Interviewer: The target is an actinomycete protein of the deazaflavin-dependent nitroreductase family: MDDSATGPAAADSARRHDIRRAAAAEAGKHTVLIRTQRSGRILSAMMMPWFRLRPPRGYGVLTTTGRSTGKPRAKCVRVFRHDNRAYLVQLVPPHLAVDRPAAASGWLLNLRADPRCRLRLPDGVFDGTARDITDPTERVIARTILCEPVTPTDYGECAVHRRGLPSRTKIQALHRYWFDTGNPIVIELHP

The starting design is this minibinder: MKLFDKMSPAEKIAIAAFFHAFFEVYNKAYAIDGKWELNDEFEKEMEKIFEKAYKIYDEAKKR

Computed backbone of the complex, before any changes:
């Protein structure tokens, strides 16, 4: 007989249910000019050269070690540094978040196999070690650091992902949604 | 480049329009040496940039 329906397991189940409900609601709001996985990858690839040259504030390039190939894998990410820590979220697309909230993929799986990474920020390039955020207090701090700021580039991100013209309110709502449905990560930067 | 070759004409136009819009945003932020202020006037400028991108995309969909 399994009593896990009460206590910690029940709380986890309730949280996953809330995430699925929020993802379903957000999926209805997503009308993207770039509607396909193909289009999103192309836009990201076109933006990579200028991010490697000079990433805009609030953005950077994360390089991980491919878990299957052992080769470096680079991705443009939204990332905010606070002291010797950089915070970012591995996004789960709305259609996947409905079925598999917080599903890990891509660079997050690379980091779980090898947490060493390199991060290009507007301020410089840093080596770092990634970890999940398991402390509830740190999670609240990370959410504030990632979700309250609005940068000029965030307007473009919002315009691609949400119906209608971008705004500060939509940008913050979108970042909170991605934080709550995705995987927040901290990179401990090495000076 | 392989993915670009497989895109429809409307997808190509949309990508170009939004890439240009991102470039305009970057230039505005860079031109003020990062001393931008988030206010209603700045937000109206952002809206104008992306309104143009949406109009280009909507027109491309009709073709």
């Amino acid at each position: 007989m399994d009593d896990s329906a009460t206590g910690p397991a029940a709380a986890d189940s309730a949280r996953r249910h809330d995430i699925r409900r929020a993802a379903a609601a957000e999926a209805g709001k997503h009308t993207v000019l770039i509607r396909t996985q193909r289009s999103g990858r192309i836009l990201s690839a076109m933006m990579m050269p200028w991010f490697r040259l000079r990433p805009p504030r609030g953005y950077g390039v994360l390089t991980t070690t491919g878990r299957s190939t052992g080769k470096p894998r680079a991705k443009c990410v939204r990332v905010f540094r606070h002291d010797n820590r950089a915070y970012l979220v591995q996004l789960v697309p709305p259609h996947l978040a409905v079925d598999r909230p917080a599903a890990a993929s891509g660079w997050l799986l690379n980091l779980r196999a090898d947490p060493r990474c390199r991060l290009r920020l507007p301020d410089g390039v840093f080596d770092g070690t990634a970890r999940d955020i398991t402390d509830p207090t740190e999670r609240v701090i990370a959410r504030t650091i990632l979700c309250e700021p609005v940068t000029p580039t965030d307007y473009g991100e919002c315009a691609v992902h949400r119906r209608g013209l971008p705004s500060r309110t939509k940008i913050q709502a979108l970042h909170r949604y991605w934080f709550d449905t995705g995987n927040p990560i901290v990179i401990e930067l090495h000076p | 480049m392989k993915l670009f070759d497989k895109m429809s004409p409307a997808e190509k136009i949309a990508i170009a329009a939004f890439f240009h819009a991102f470039f305009e945003v970057y230039n505005k932020a860079y031109a003020i040496d990062g001393k931008w202020e988030l206010n209603d006037e700045f937000e109206k400028e952002m809206e104008k940039i992306f309104e143009k991108a949406y109009k280009i995309y909507d027109e491309a969909k009709k073709r």

How does it sit?

Designer: Its first helix lies against target R38 and I42, and its second lays aromatic side chains on target M46, M47 and W50. The following loop and third helix cover the target from V150 to R168. The structures and outcomes here are all predictions, with no measured affinities behind them.

Interviewer: The first round is Y30E/L38P. Binder Y30 hydrogen-bonds to target R54, and loop residue L38 touches target V150, Y155 and R168.

Designer: The pair comes out far ahead in the prediction and becomes the current lead. E30 forms a salt bridge with R54, while P38 keeps V150 and R168 but loses a backbone hydrogen bond to the latter. Charge pairing or a stiffer loop could help, but their effects can't be separated.

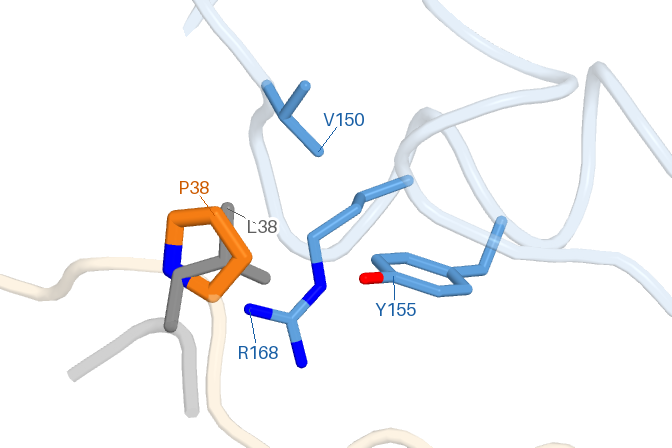
L38P with target V150, Y155 and R168; close-ups show the old side chain gray, the new one orange and the target blue. Each close-up shows one of several predicted models, with close polar atoms joined by dashes; some don't hold up in repeat predictions, and the text doesn't count them.

Interviewer: What about E37P, at a loop position with no steady target contact?

Designer: It ranks far worse, and the binder has no reliable placement. Proline may force a backbone shape that this part of the loop can't accommodate.

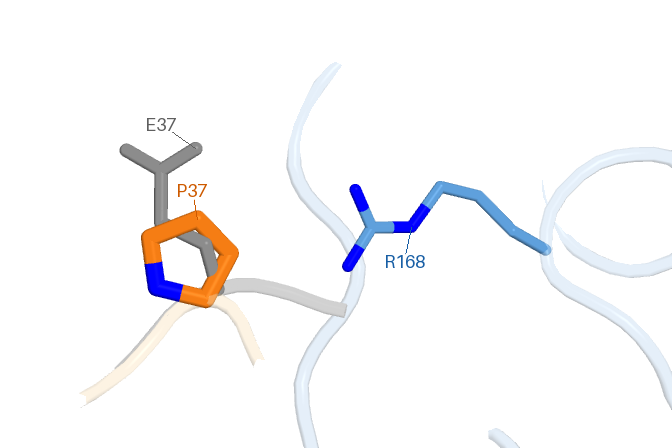
E37P with target R168.

Interviewer: E43D shortens a third-helix residue that touches target Y155, S167 and R168.

Designer: The calculation disfavors it. Aspartate keeps the Y155 hydrogen bond and R168 salt bridge, but loses S167 and the bond to R168's backbone. Glutamate's extra reach probably matters.

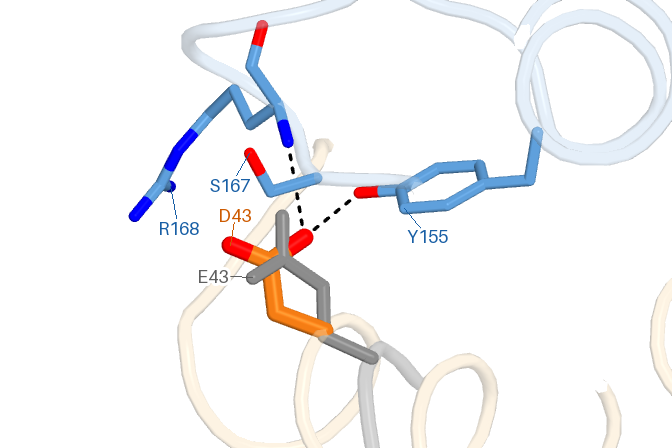
E43D with target Y155, S167 and R168.

Interviewer: And F50G? That third-helix ring rests on target G156, A159 and P166.

Designer: It is predicted to be very harmful, leaving the pose uncertain. Glycine likely empties the space over those small residues and loosens the helix.

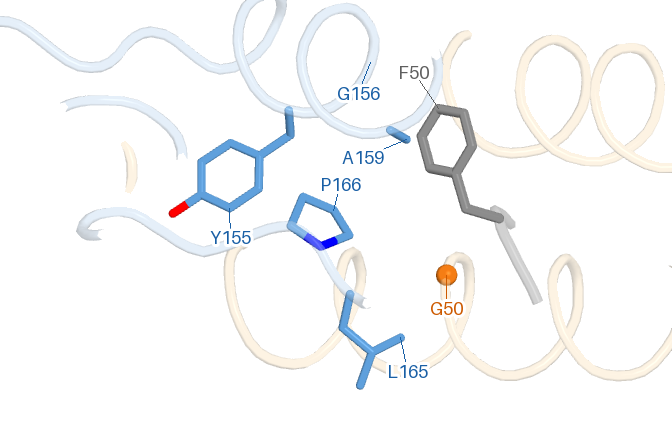
F50G with target Y155, G156, A159, L165 and P166.

Interviewer: In the same helix, M46F/E51D changes residues touching target Y155 and L165, respectively.

Designer: Together they fall far behind in the prediction. F46 additionally reaches target G156, A159 and P166, while D51 only grazes L165. The new ring may crowd binder F50, which uses that patch, though either substitution could be responsible.

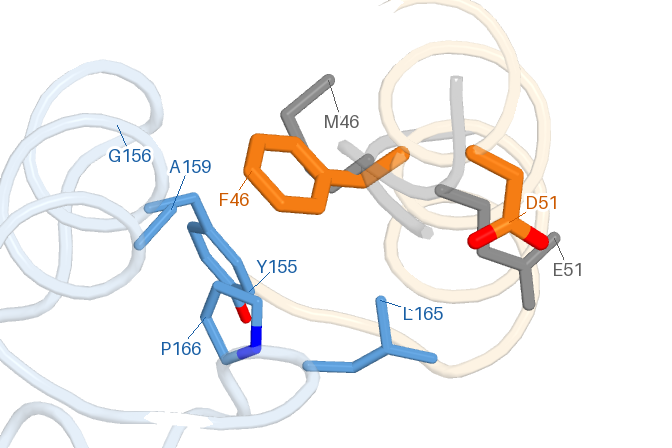
M46F/E51D with target Y155, G156, A159, L165 and P166.

Interviewer: Back in the loop, G34 hydrogen-bonds through its backbone to target R57. How does G34P fare?

Designer: Far worse in the ranking. That bond survives, but binder I32 leaves target P152 and binder F19 leaves target W50. The turn may need glycine's backbone freedom.

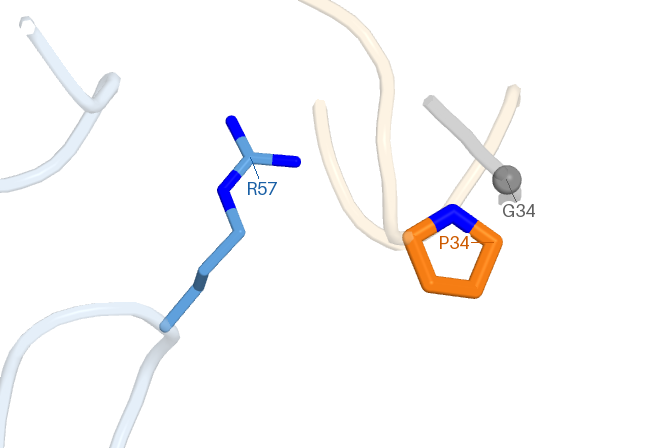
G34P with target R57.

Interviewer: F42L replaces a third-helix ring lying against target P152 and Y155.

Designer: That design is predicted to bind much worse. Leucine makes no lasting target contact, suggesting that hydrophobicity alone can't replace a broad, flat ring here.

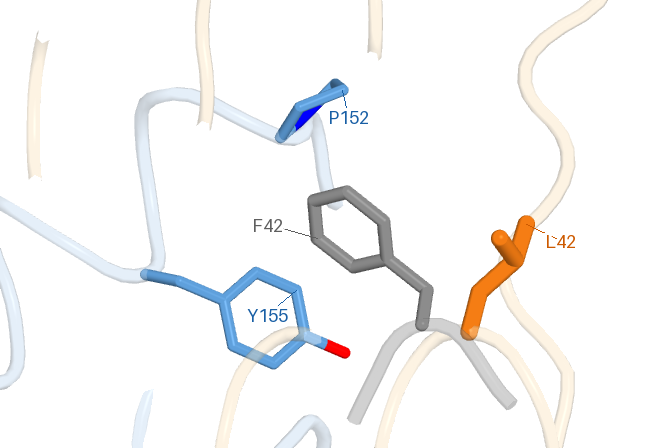
F42L with target P152 and Y155.

Interviewer: A29L enlarges a second-helix residue touching target P152.

Designer: It is strongly disfavored by the calculation. Leucine still touches P152, but binder I32 loses it, and binder F19 and F23 lose target W50. The extra bulk probably shifts the helix.

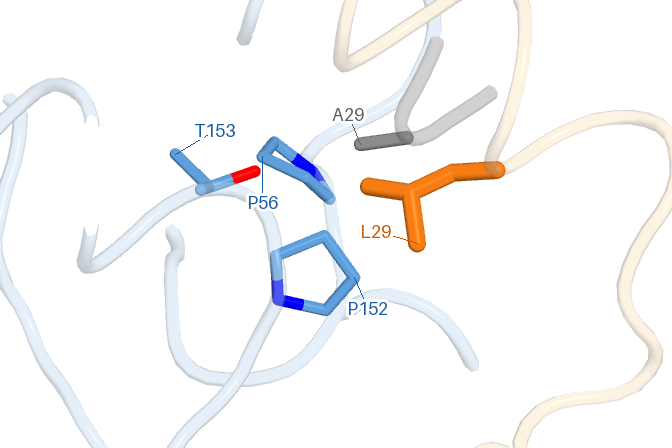
A29L with target P56, P152 and T153.

Interviewer: Suppose binder F42, on target P152 and Y155, turns polar with F42Q?

Designer: It ranks worse, by less than leucine does. Glutamine also holds neither residue, again pointing to the missing ring. The contacts don't explain the milder penalty.

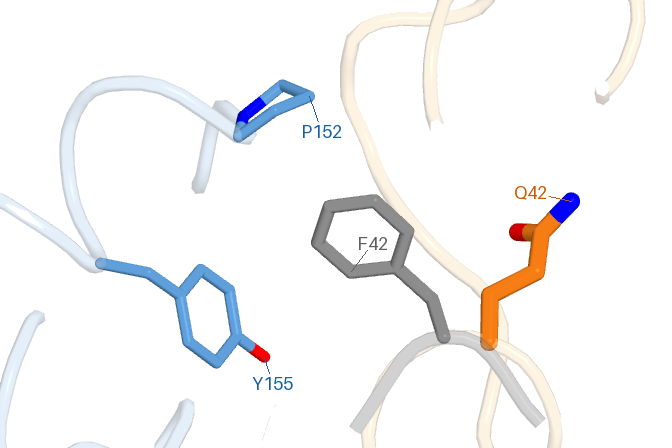
F42Q with target P152 and Y155.

Interviewer: Next is F22L/D40E. Second-helix F22 touches target M47, G156 and V160, and third-helix D40 pairs with target R168.

Designer: The combination is predicted to be very harmful. L22 keeps G156 and gains target W50 but loses M47 and V160, while E40 gives up the salt bridge. Either loss could contribute.

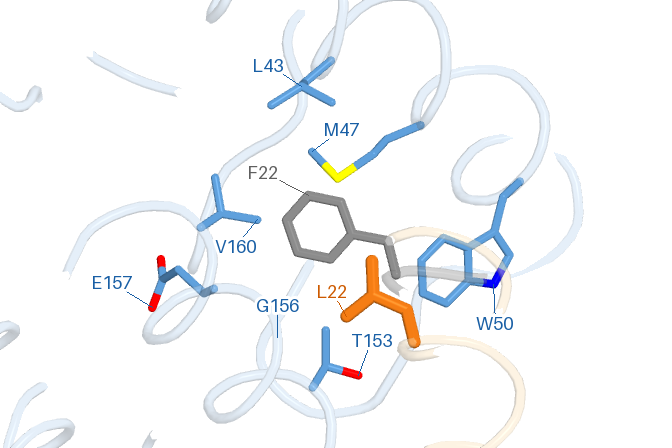
F22L with target L43, M47, W50, T153, G156, E157 and V160.

Interviewer: F50A puts a methyl group where the binder's ring meets target G156, A159 and P166.

Designer: It comes out far behind in the prediction, with alanine just brushing A159. Since alanine suits helices, the missing ring is the likely problem shared with glycine.

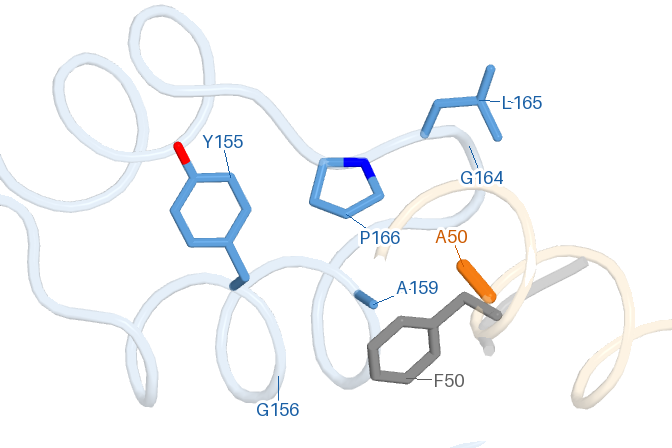
F50A with target Y155, G156, A159, G164, L165 and P166.

Interviewer: L3D puts a charge in the first helix, where leucine touches target I42.

Designer: This ranks better and becomes the current lead. D3 keeps I42, touches target R38 and forms a salt bridge with target R41. An acid plausibly suits this arginine-rich edge.

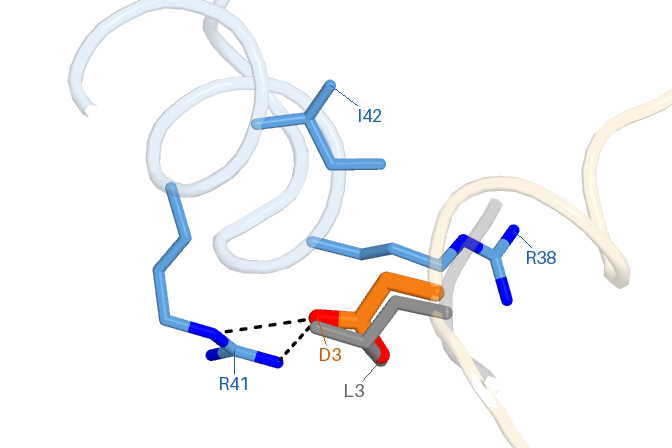
L3D with target R38, R41 and I42.

Interviewer: What does G34I do to the loop glycine bonded to target R57?

Designer: The calculation disfavors it, though less than proline. Isoleucine hardly meets R57, and binder I32 loses its backbone bond there, although binder W36 gains one. Both replacements restrict the backbone, consistent with a turn that prefers glycine.

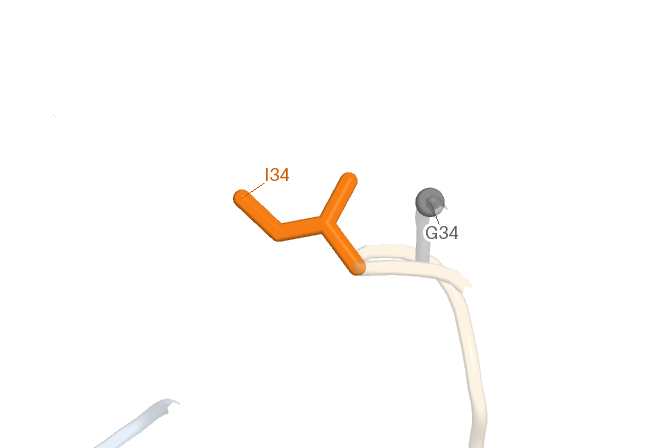
G34I, with the old binder laid onto the new pose and no target residue near enough to draw.

Interviewer: Now W36Y/E43D. Loop residue W36 covers target T151 and P152, and E43 holds target Y155, S167 and R168.

Designer: The pair ranks far worse. Y36 keeps both contacts and adds a hydrogen bond to Y155, while D43 again loses S167 and R168's backbone. E43D alone is disfavored in the earlier lead, so it probably contributes; tyrosine's share is unclear.

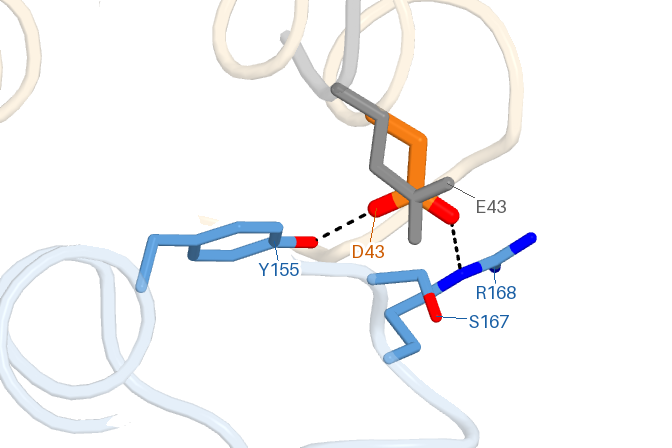
E43D with target Y155, S167 and R168.

Interviewer: F22Y adds a hydroxyl to a ring that now touches target M47, F51, T153, G156 and V160.

Designer: It is predicted to be harmless, ranking about level, so the current lead stays. Tyrosine hydrogen-bonds to target E157 but loses F51 and T153, and these changes may cancel.

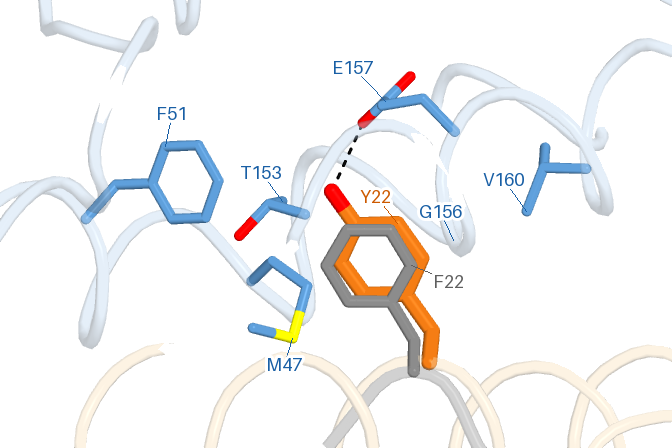
F22Y with target M47, F51, T153, G156, E157 and V160.

Interviewer: E37P comes up again, now alongside binder D3. E37 still has no steady target partner.

Designer: Once more it is strongly disfavored, with no dependable pose. The likely loop strain would be untouched by a distant substitution.

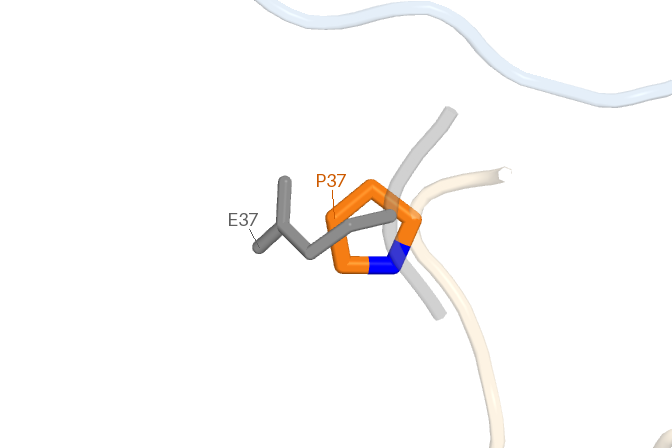
E37P, with no target residue near enough to draw.

Interviewer: And E30I, at the end of the second helix? Here the glutamate rests against target R54.

Designer: It is predicted to bind better and becomes the current lead. I30 touches R54 and target P56, and its backbone hydrogen-bonds to R54. A compact hydrophobic group may fit the proline and arginine's carbon chain better than an acid does.

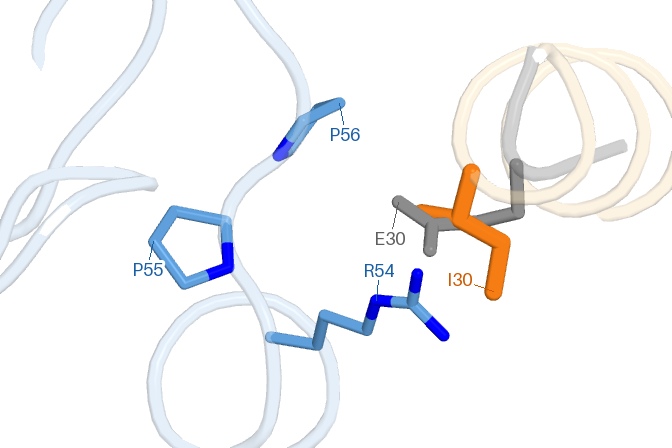
E30I with target R54, P55 and P56.

Interviewer: Which design is best overall?

Designer: That one, which carries L3D/Y30I/L38P relative to the start. It ranks far better than the starting design, with a confidently predicted interface.

Its sequence is: MKDFDKMSPAEKIAIAAFFHAFFEVYNKAIAIDGKWEPNDEFEKEMEKIFEKAYKIYDEAKKR

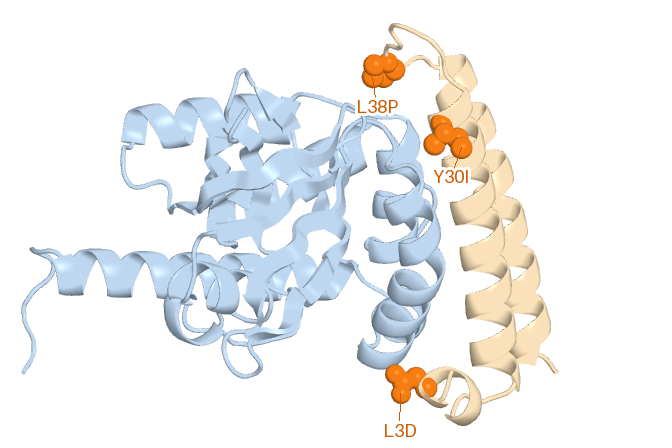
The final complex, with the target pale blue, the binder pale orange and side chains that differ from the start as orange spheres.

Interviewer: So what does this target want from a binder?

Designer: The predictions favor an aromatic center: binder F42 on target P152 and Y155, binder F50 over target G156, A159 and P166, and phenylalanine or tyrosine at binder position 22, between target M47 and V160. Binder F19, F23, Y26 and W36 extend that surface, though none is varied alone.

Around it, they favor aspartate at binder position 3 near target R41, isoleucine at 30 against target R54 and P56, and glutamate's reach at 43 toward target S167 and R168. Binder P38 is carried forward, but its own contribution is unknown.

They disfavor removing the binder's rings at 42 or 50, enlarging A29 to leucine, replacing G34 with proline or isoleucine, and putting proline at 37, even though the original residue there has no steady hold on the target.